Biochemist: The target is the bAvd-like domain-containing protein from Desulfovibrionaceae.

Target sequence: MTESVEGGLILQQKWEDLSVYLFSCVLRDMPKNDRFTLGADIRATVWEVEAALVQLSLRAGNRWVLLNTVDVKAKVLLAMIRLGIRVGAIPEKRYEPIAARLVEIGKIVGGLKKTGGERPRR

Starting nanobody: QVQLQESGGGLVQAGGSLRLSCTTSGFTSSIGILSWFRQAPGEEREFVGAILVVDGFADYADSVKGRFTISRDNAKNTFYLQMNSLKTEDTAVYYCAAGRRGRGGPFNPSDYTYWGQGTQVTVSS

Co-folded model of the target and the binder:
């Protein structure tokens, strides 16, 4: 229980740190046409994860489902960043800082899944 | 049944201000962008500005940037176009529109699924 609570708080902080980087260094600098397309999708993904983390902290829902949402959306976010780089919407230099943060987040999510929560029945 | 309805149009002197309202209903989670367009007689619809539903990020056509502001009141299901320092070239029918995030850029009217009926703004010299 104590590790699960501390891990959840750490996860929330790491996601917020990534979000600050995205808003301040990536989304602000996107070409105008991309801000309302790819940029909008990045923004939506950030807020979907934030909502899942708030629900997790309030114990409002299935813990495993919430953690899996974070894990899936983090992977989707990295795919969006790679696409943005390939189409010229995001500078290549932004990849490593984002990927490093997402790897750390993935490790925390993996650890939290092992310490609790039930996978939904099939 | 997504519905949009504009209000607040009228006659205003150059240099004046006017606030348009767009009341919305029936929105689904797929509606991600709200926009204002305008159309002067004999011209095509022109992008004015857009706001993202997810977090309120907004941007504007260069011709109105600094003079026009889009905002939302989620409690009233309404978004607004505040128009300051109006010029005679701002005279047009103003439309609000709603569309899905992730379509082409915000500037193309064909990328918006839902439209209001329009409200006339006339700026006199």
């Amino acid at each position: 229980m104590t590790e699960s609570v501390e891990g959840g708080l750490i996860l929330q902080q790491k996601w917020e740190d990534l979000s600050v980087y995205l808003f301040s260094c990536v989304l602000r600098d996107m070409p105008k046409n991309d801000r309302f397309t790819l940029g909008a999708d990045i923004r939506a993904t950030v807020w979907e994860v934030e909502a899942a983390l708030v629900q997790l902290s309030l114990r409002a829902g299935n813990r495993w489902v919430l953690l899996n949402t974070v894990d899936v959306k983090a992977k989707v976010l990295l795919a969006m960043i790679r696409l943005g780089i390939r189409v010229g919407a995001i500078p290549e230099k932004r990849y490593e800082p984002i990927a490093a943060r997402l790897v750390e987040i993935g490790k925390i999510v993996g650890g939290l899944k092992k310490t609790g929560g039930e996978r939904p029945r099939r | 049944q997504v519905q949009l309805q504009e209000s607040g149009g009228g006659l205003v002197q150059a240099g004046g201000s006017l606030r348009l309202s767009c009341t919305t209903s029936g929105f689904t989670s797929s509606i991600g962008i709200l926009s204002w367009f305008r159309q002067a007689p004999g011209e095509e619809r022109e992008f004015v500005g857009a706001i993202l539903v997810v977090d309120g990020f907004a941007d504007y056509a260069d011709s109105v940037k600094g003079r026009f502001t889009i905002s939302r009141d989620n409690a009233k299901n309404t978004f607004y176009l505040q128009m300051n320092s109006l010029k005679t070239e701002d005279t047009a029918v103003y439309y609000c529109a709603a569309g899905r995030r992730g379509r082409g850029g915000p500037f193309n009217p064909s990328d918006y699924t839902y439209w209001g009926q329009g409200t006339q703004v006339t700026v006199s010299s």

Structural biologist: All the structures and binding effects we discuss are computed predictions, not laboratory measurements.

Biochemist: The first mutant changes the nanobody's V to W at position 54, in CDR2, where valine rests against target A44. What happens?

Structural biologist: It is expected to hurt, so the starting nanobody remains the current lead. No reliable binding arrangement emerges, perhaps because tryptophan is too bulky here.

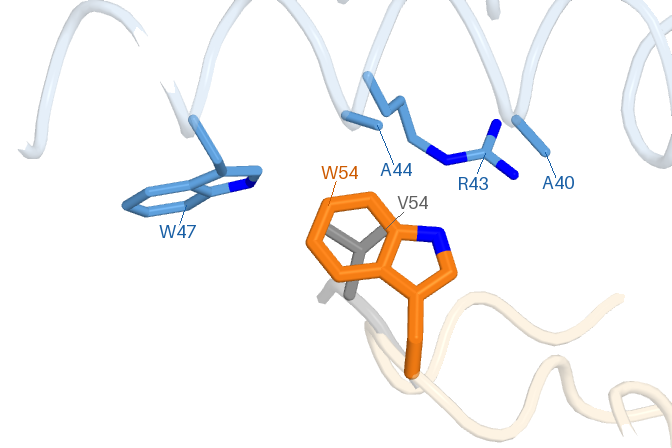
V to W at position 54, with the old side chain gray, the new one orange, and target A40, R43, A44 and W47 blue. Throughout, dashed lines are the polar contacts of just the one model drawn; only those that persist from model to model count as bonds in the text.

Biochemist: What about combining L to F at position 52, V to Y at position 54 and R to I at position 101?

Structural biologist: In CDR2, L52 touches target F36 and A40, and V54 touches A44. CDR3's R101 meets A40 and forms a salt bridge with target D41. The combination is expected to hurt badly. The nanobody cannot be placed confidently, and the blame cannot be divided among the mutations.

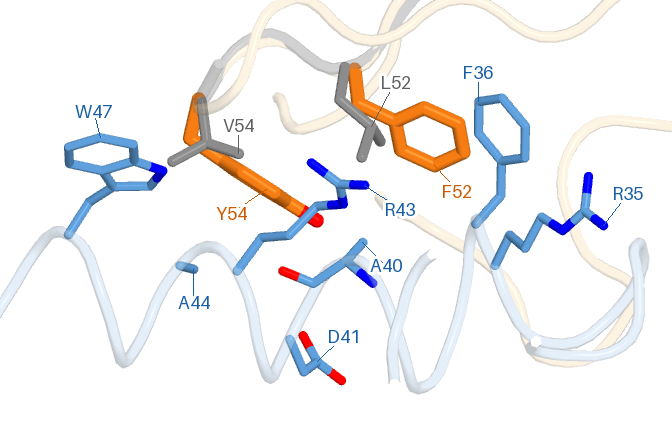
V to Y at position 54 and L to F at position 52, overlaid on the earlier pose near target F36, A40 and A44.

Biochemist: CDR2's F57 lies against target R35, F36 and R43. How does F to H at position 57 fare?

Structural biologist: We expect it to hurt. Its contacts are uncertain, but the smaller, more polar ring may cover that patch less well.

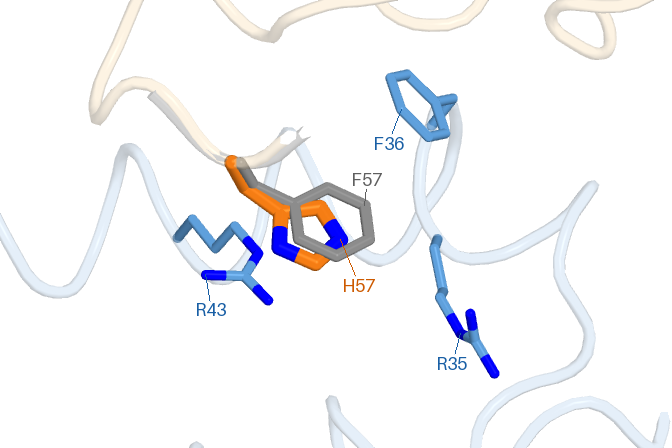
F to H at position 57, with target R35, F36 and R43.

Biochemist: And F to Y at position 57, against those same residues?

Structural biologist: That is expected to help, and it becomes the current lead. Tyrosine keeps the ring's contacts and adds a hydrogen bond to target R35, which probably explains the gain. Meanwhile, nanobody R101 loses contact with A40.

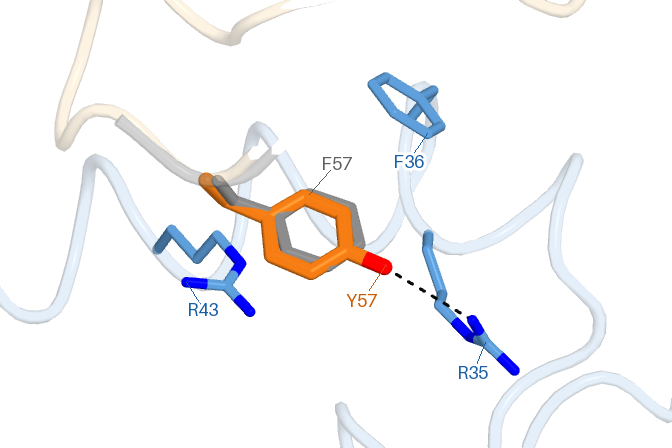
F to Y at position 57, with target R35, F36 and R43.

Biochemist: CDR3's G99 has no lasting contact with the target. What does G to M at position 99 do?

Structural biologist: It is expected to help, so M99 joins Y57 in the current lead. Methionine makes no consistent target contact either, so the contacts don't explain the gain.

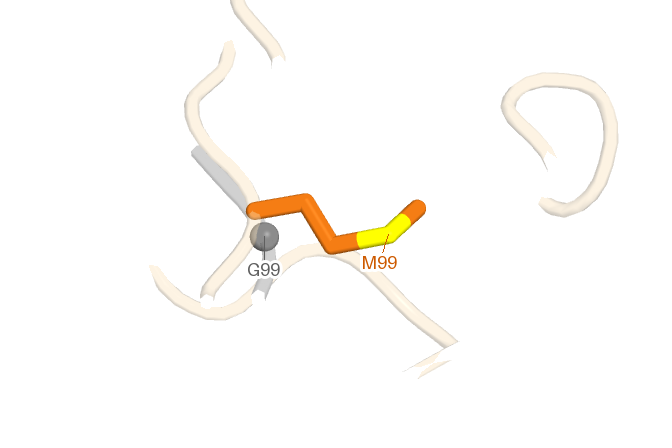
G to M at position 99, with no target residue close enough to draw.

Biochemist: Next is I to V at position 33, in CDR1, where isoleucine touches target F36.

Structural biologist: Little change is expected, and the current lead keeps isoleucine. Valine still reaches F36, suggesting that the extra methyl group is dispensable.

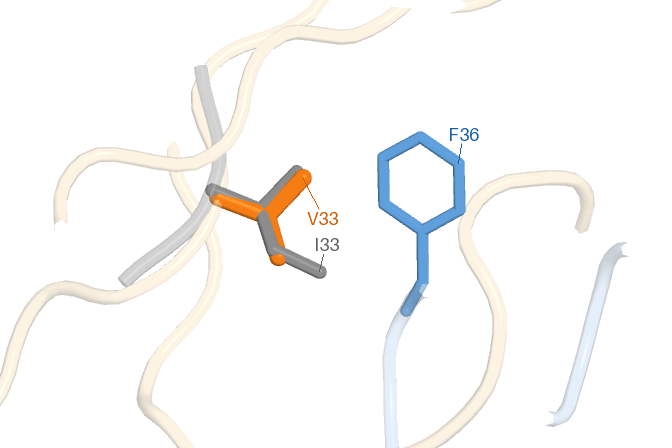
I to V at position 33, with target F36.

Biochemist: CDR2's D59 contacts target K32 and F36, with salt bridges to K32 and R35. What about D to W at position 59?

Structural biologist: This is expected to hurt severely. No convincing complex emerges, plausibly because a large neutral ring replaces the charge that paired with both basic residues.

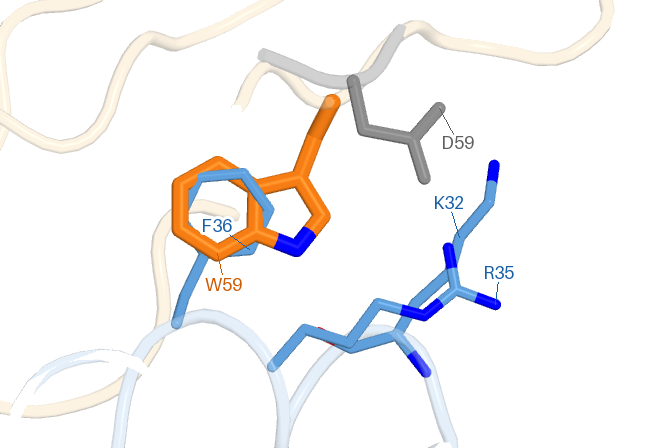
D to W at position 59, overlaid on the earlier pose near target K32, R35 and F36.

Biochemist: And F to Q at position 107? That CDR3 ring leans on target K32 and N33.

Structural biologist: Glutamine is expected to hurt. It only grazes N33, so the ring's packing seems to be lost with little in return.

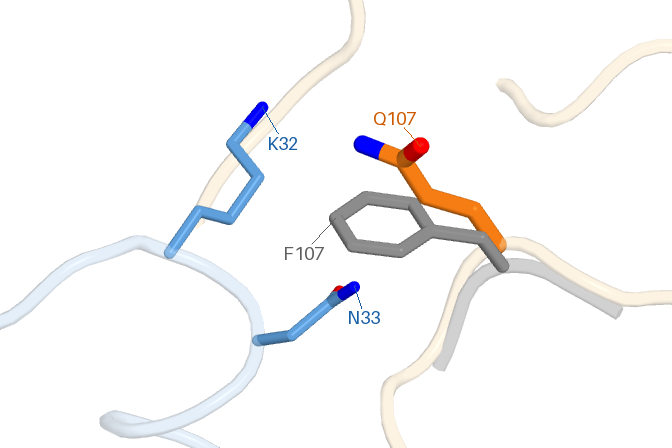
F to Q at position 107, with target K32 and N33.

Biochemist: Suppose L to F at position 52 comes alone, replacing the leucine against target F36 and A40.

Structural biologist: Even alone, it is expected to hurt greatly. The nanobody's placement becomes uncertain, and a likely reason is too little room for a rigid ring.

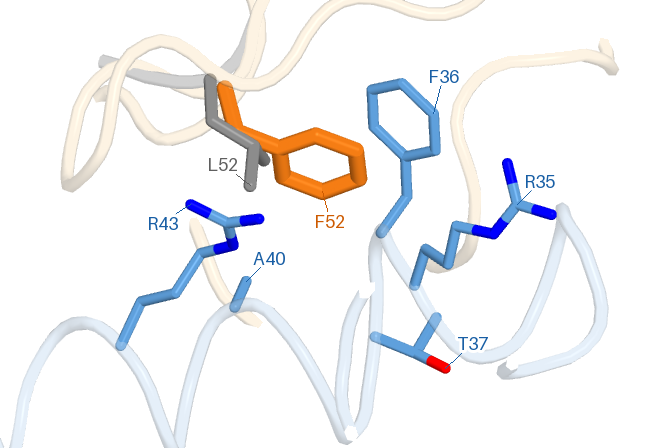
L to F at position 52, overlaid on the earlier pose near target F36 and A40.

Biochemist: In the current lead, V54 touches target R43 and A44. How about V to Q at position 54?

Structural biologist: The mutation is expected to hurt. Glutamine hydrogen-bonds to the backbone of target A40, and nanobody G105's backbone gains a bond to target N33. However, nanobody I33 and D55 stop packing against F36 and W47 respectively, and Y57 loses its bond to R35. Those losses apparently outweigh the new bonds.

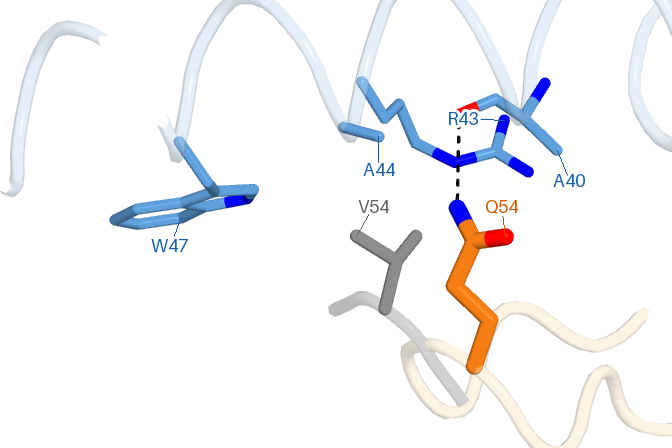
V to Q at position 54, with target A40, R43, A44 and W47.

Biochemist: What follows from Y to V at position 57? Tyrosine covers target R35, F36 and R43 and hydrogen-bonds to R35.

Structural biologist: We expect that to hurt substantially. There is no dependable structure to inspect, but valine lacks both ring and hydroxyl and probably cannot span the patch.

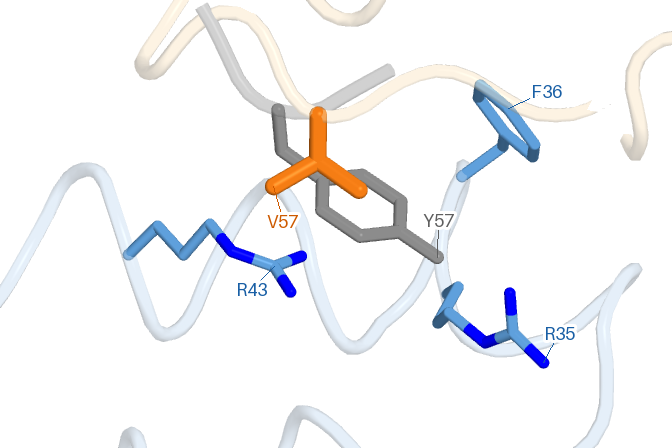
Y to V at position 57, with target R35, F36 and R43.

Biochemist: Back at the leucine beside target F36 and A40, what about L to W at position 52?

Structural biologist: Tryptophan is expected to hurt badly. As with phenylalanine, the binding arrangement is unresolved, consistent with a space too tight for aromatic rings.

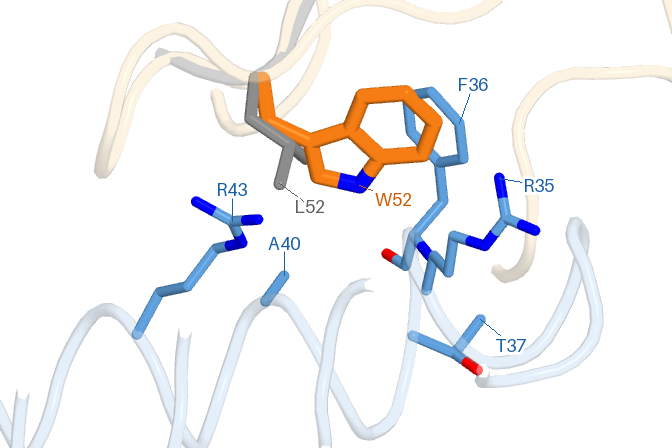
L to W at position 52, overlaid on the earlier pose near target F36 and A40.

Biochemist: CDR2's D55 sits against target R43 and W47, with a salt bridge to the former and a hydrogen bond to the latter. What does D to Y at position 55 do?

Structural biologist: It is expected to hurt a great deal. The new contacts are unclear, but tyrosine cannot supply the salt bridge, and its bulk may interfere too.

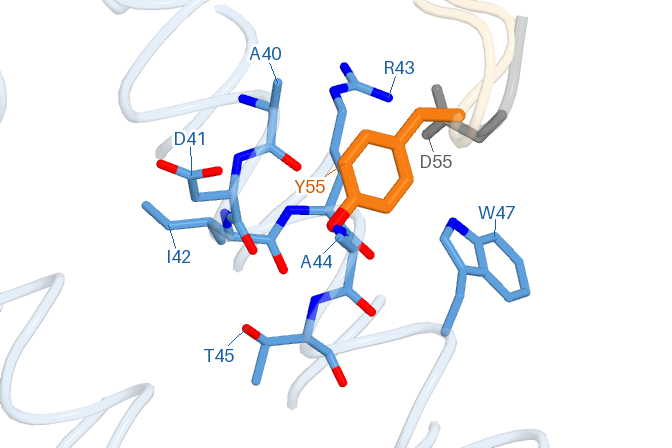
D to Y at position 55, overlaid on the earlier pose near target R43, A44 and W47.

Biochemist: Consider I to V at position 33, F to E at position 107 and N to D at position 108 together. I33 touches target F36, F107 touches K32 and N33, and CDR3's N108 has no regular target partner.

Structural biologist: Together they are expected to help, and all three enter the current lead. V33 still meets F36, E107 lies against K32 and forms a salt bridge with it, and D108 makes no stable target contact. K32 also gains packing from nanobody P106 but loses its salt bridge to framework D62. The new charge pair may contribute, though neither CDR3 mutation appears alone.

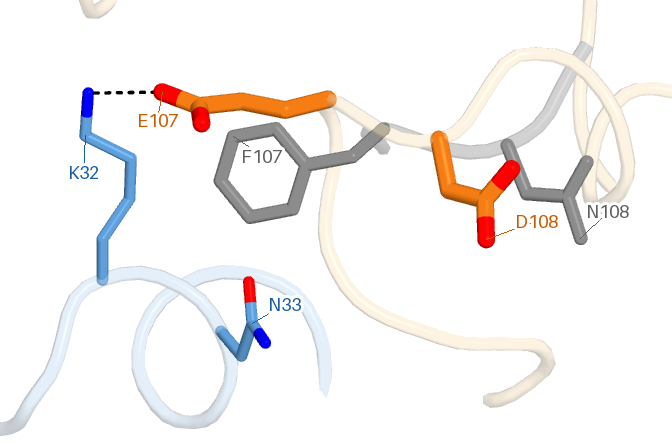
F to E at position 107 and N to D at position 108, with target K32 and N33.

Biochemist: How about A to R at position 50, L to F at position 52 and D to E at position 55? In CDR2, A50 touches target F36, L52 touches F36 and A40, and D55 engages R43 and W47.

Structural biologist: This set is expected to hurt severely, and it yields no trustworthy placement. F52 could suffice to explain that, given its effect alone, so the other two cannot be judged.

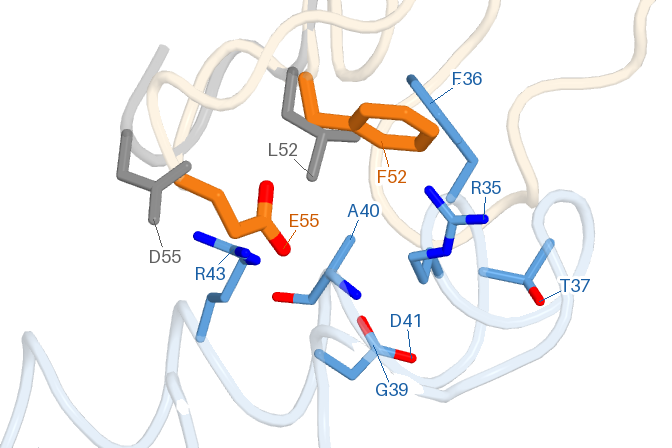
D to E at position 55 and L to F at position 52, overlaid on the earlier pose near target F36, A40 and R43.

Biochemist: And D to F at position 55, where aspartate pairs with target R43 and W47?

Structural biologist: Phenylalanine is expected to hurt greatly. The complex is poorly defined, probably because this ring can provide neither the salt bridge nor the hydrogen bond.

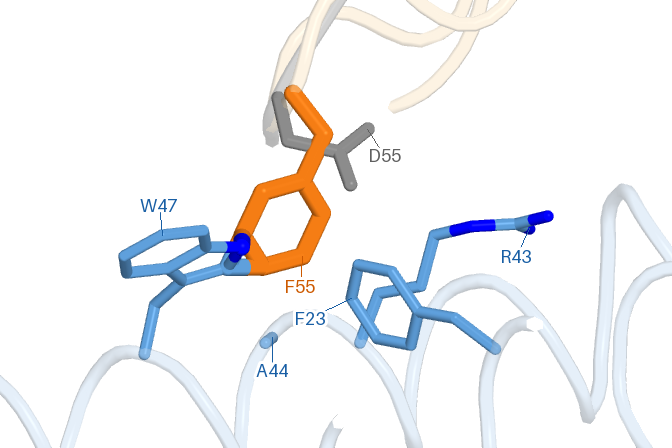
D to F at position 55, with target F23, R43, A44 and W47.

Biochemist: Which design comes out best overall?

Structural biologist: The current lead, carrying V33, Y57, M99, E107 and D108. It is predicted to be far better than the start, with moderate confidence in its interface.

Final nanobody: QVQLQESGGGLVQAGGSLRLSCTTSGFTSSIGVLSWFRQAPGEEREFVGAILVVDGYADYADSVKGRFTISRDNAKNTFYLQMNSLKTEDTAVYYCAAMRRGRGGPEDPSDYTYWGQGTQVTVSS

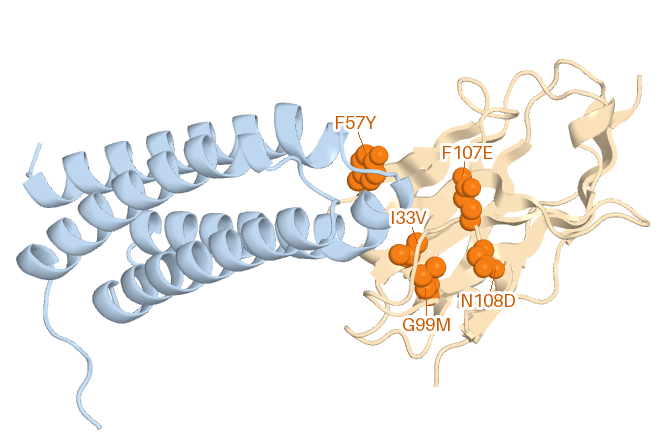
The final complex, with the target pale blue, the nanobody pale orange and side chains that differ from the start as orange spheres.

Biochemist: So what does this target want from a binder?

Structural biologist: The predictions favor compact hydrophobic packing on its helical surface, flanked by acids that meet its basic residues. Nanobody V33, A50, L52 and P106 gather around target F36, while a small V54 sits against R43 and A44. Tyrosine suits position 57, offering both a ring and a hydrogen bond to target R35. Among the nanobody's acids, D55 pairs with R43 and hydrogen-bonds to W47, D59 pairs with K32 and R35, and E107 pairs with K32. Methionine is favored over glycine at 99 for unclear reasons.

The predictions argue against aromatic rings at 52, 55 and 59, tryptophan or glutamine at 54, histidine or valine at 57, and glutamine at 107. An added hydrogen bond looks most useful when the existing packing largely survives.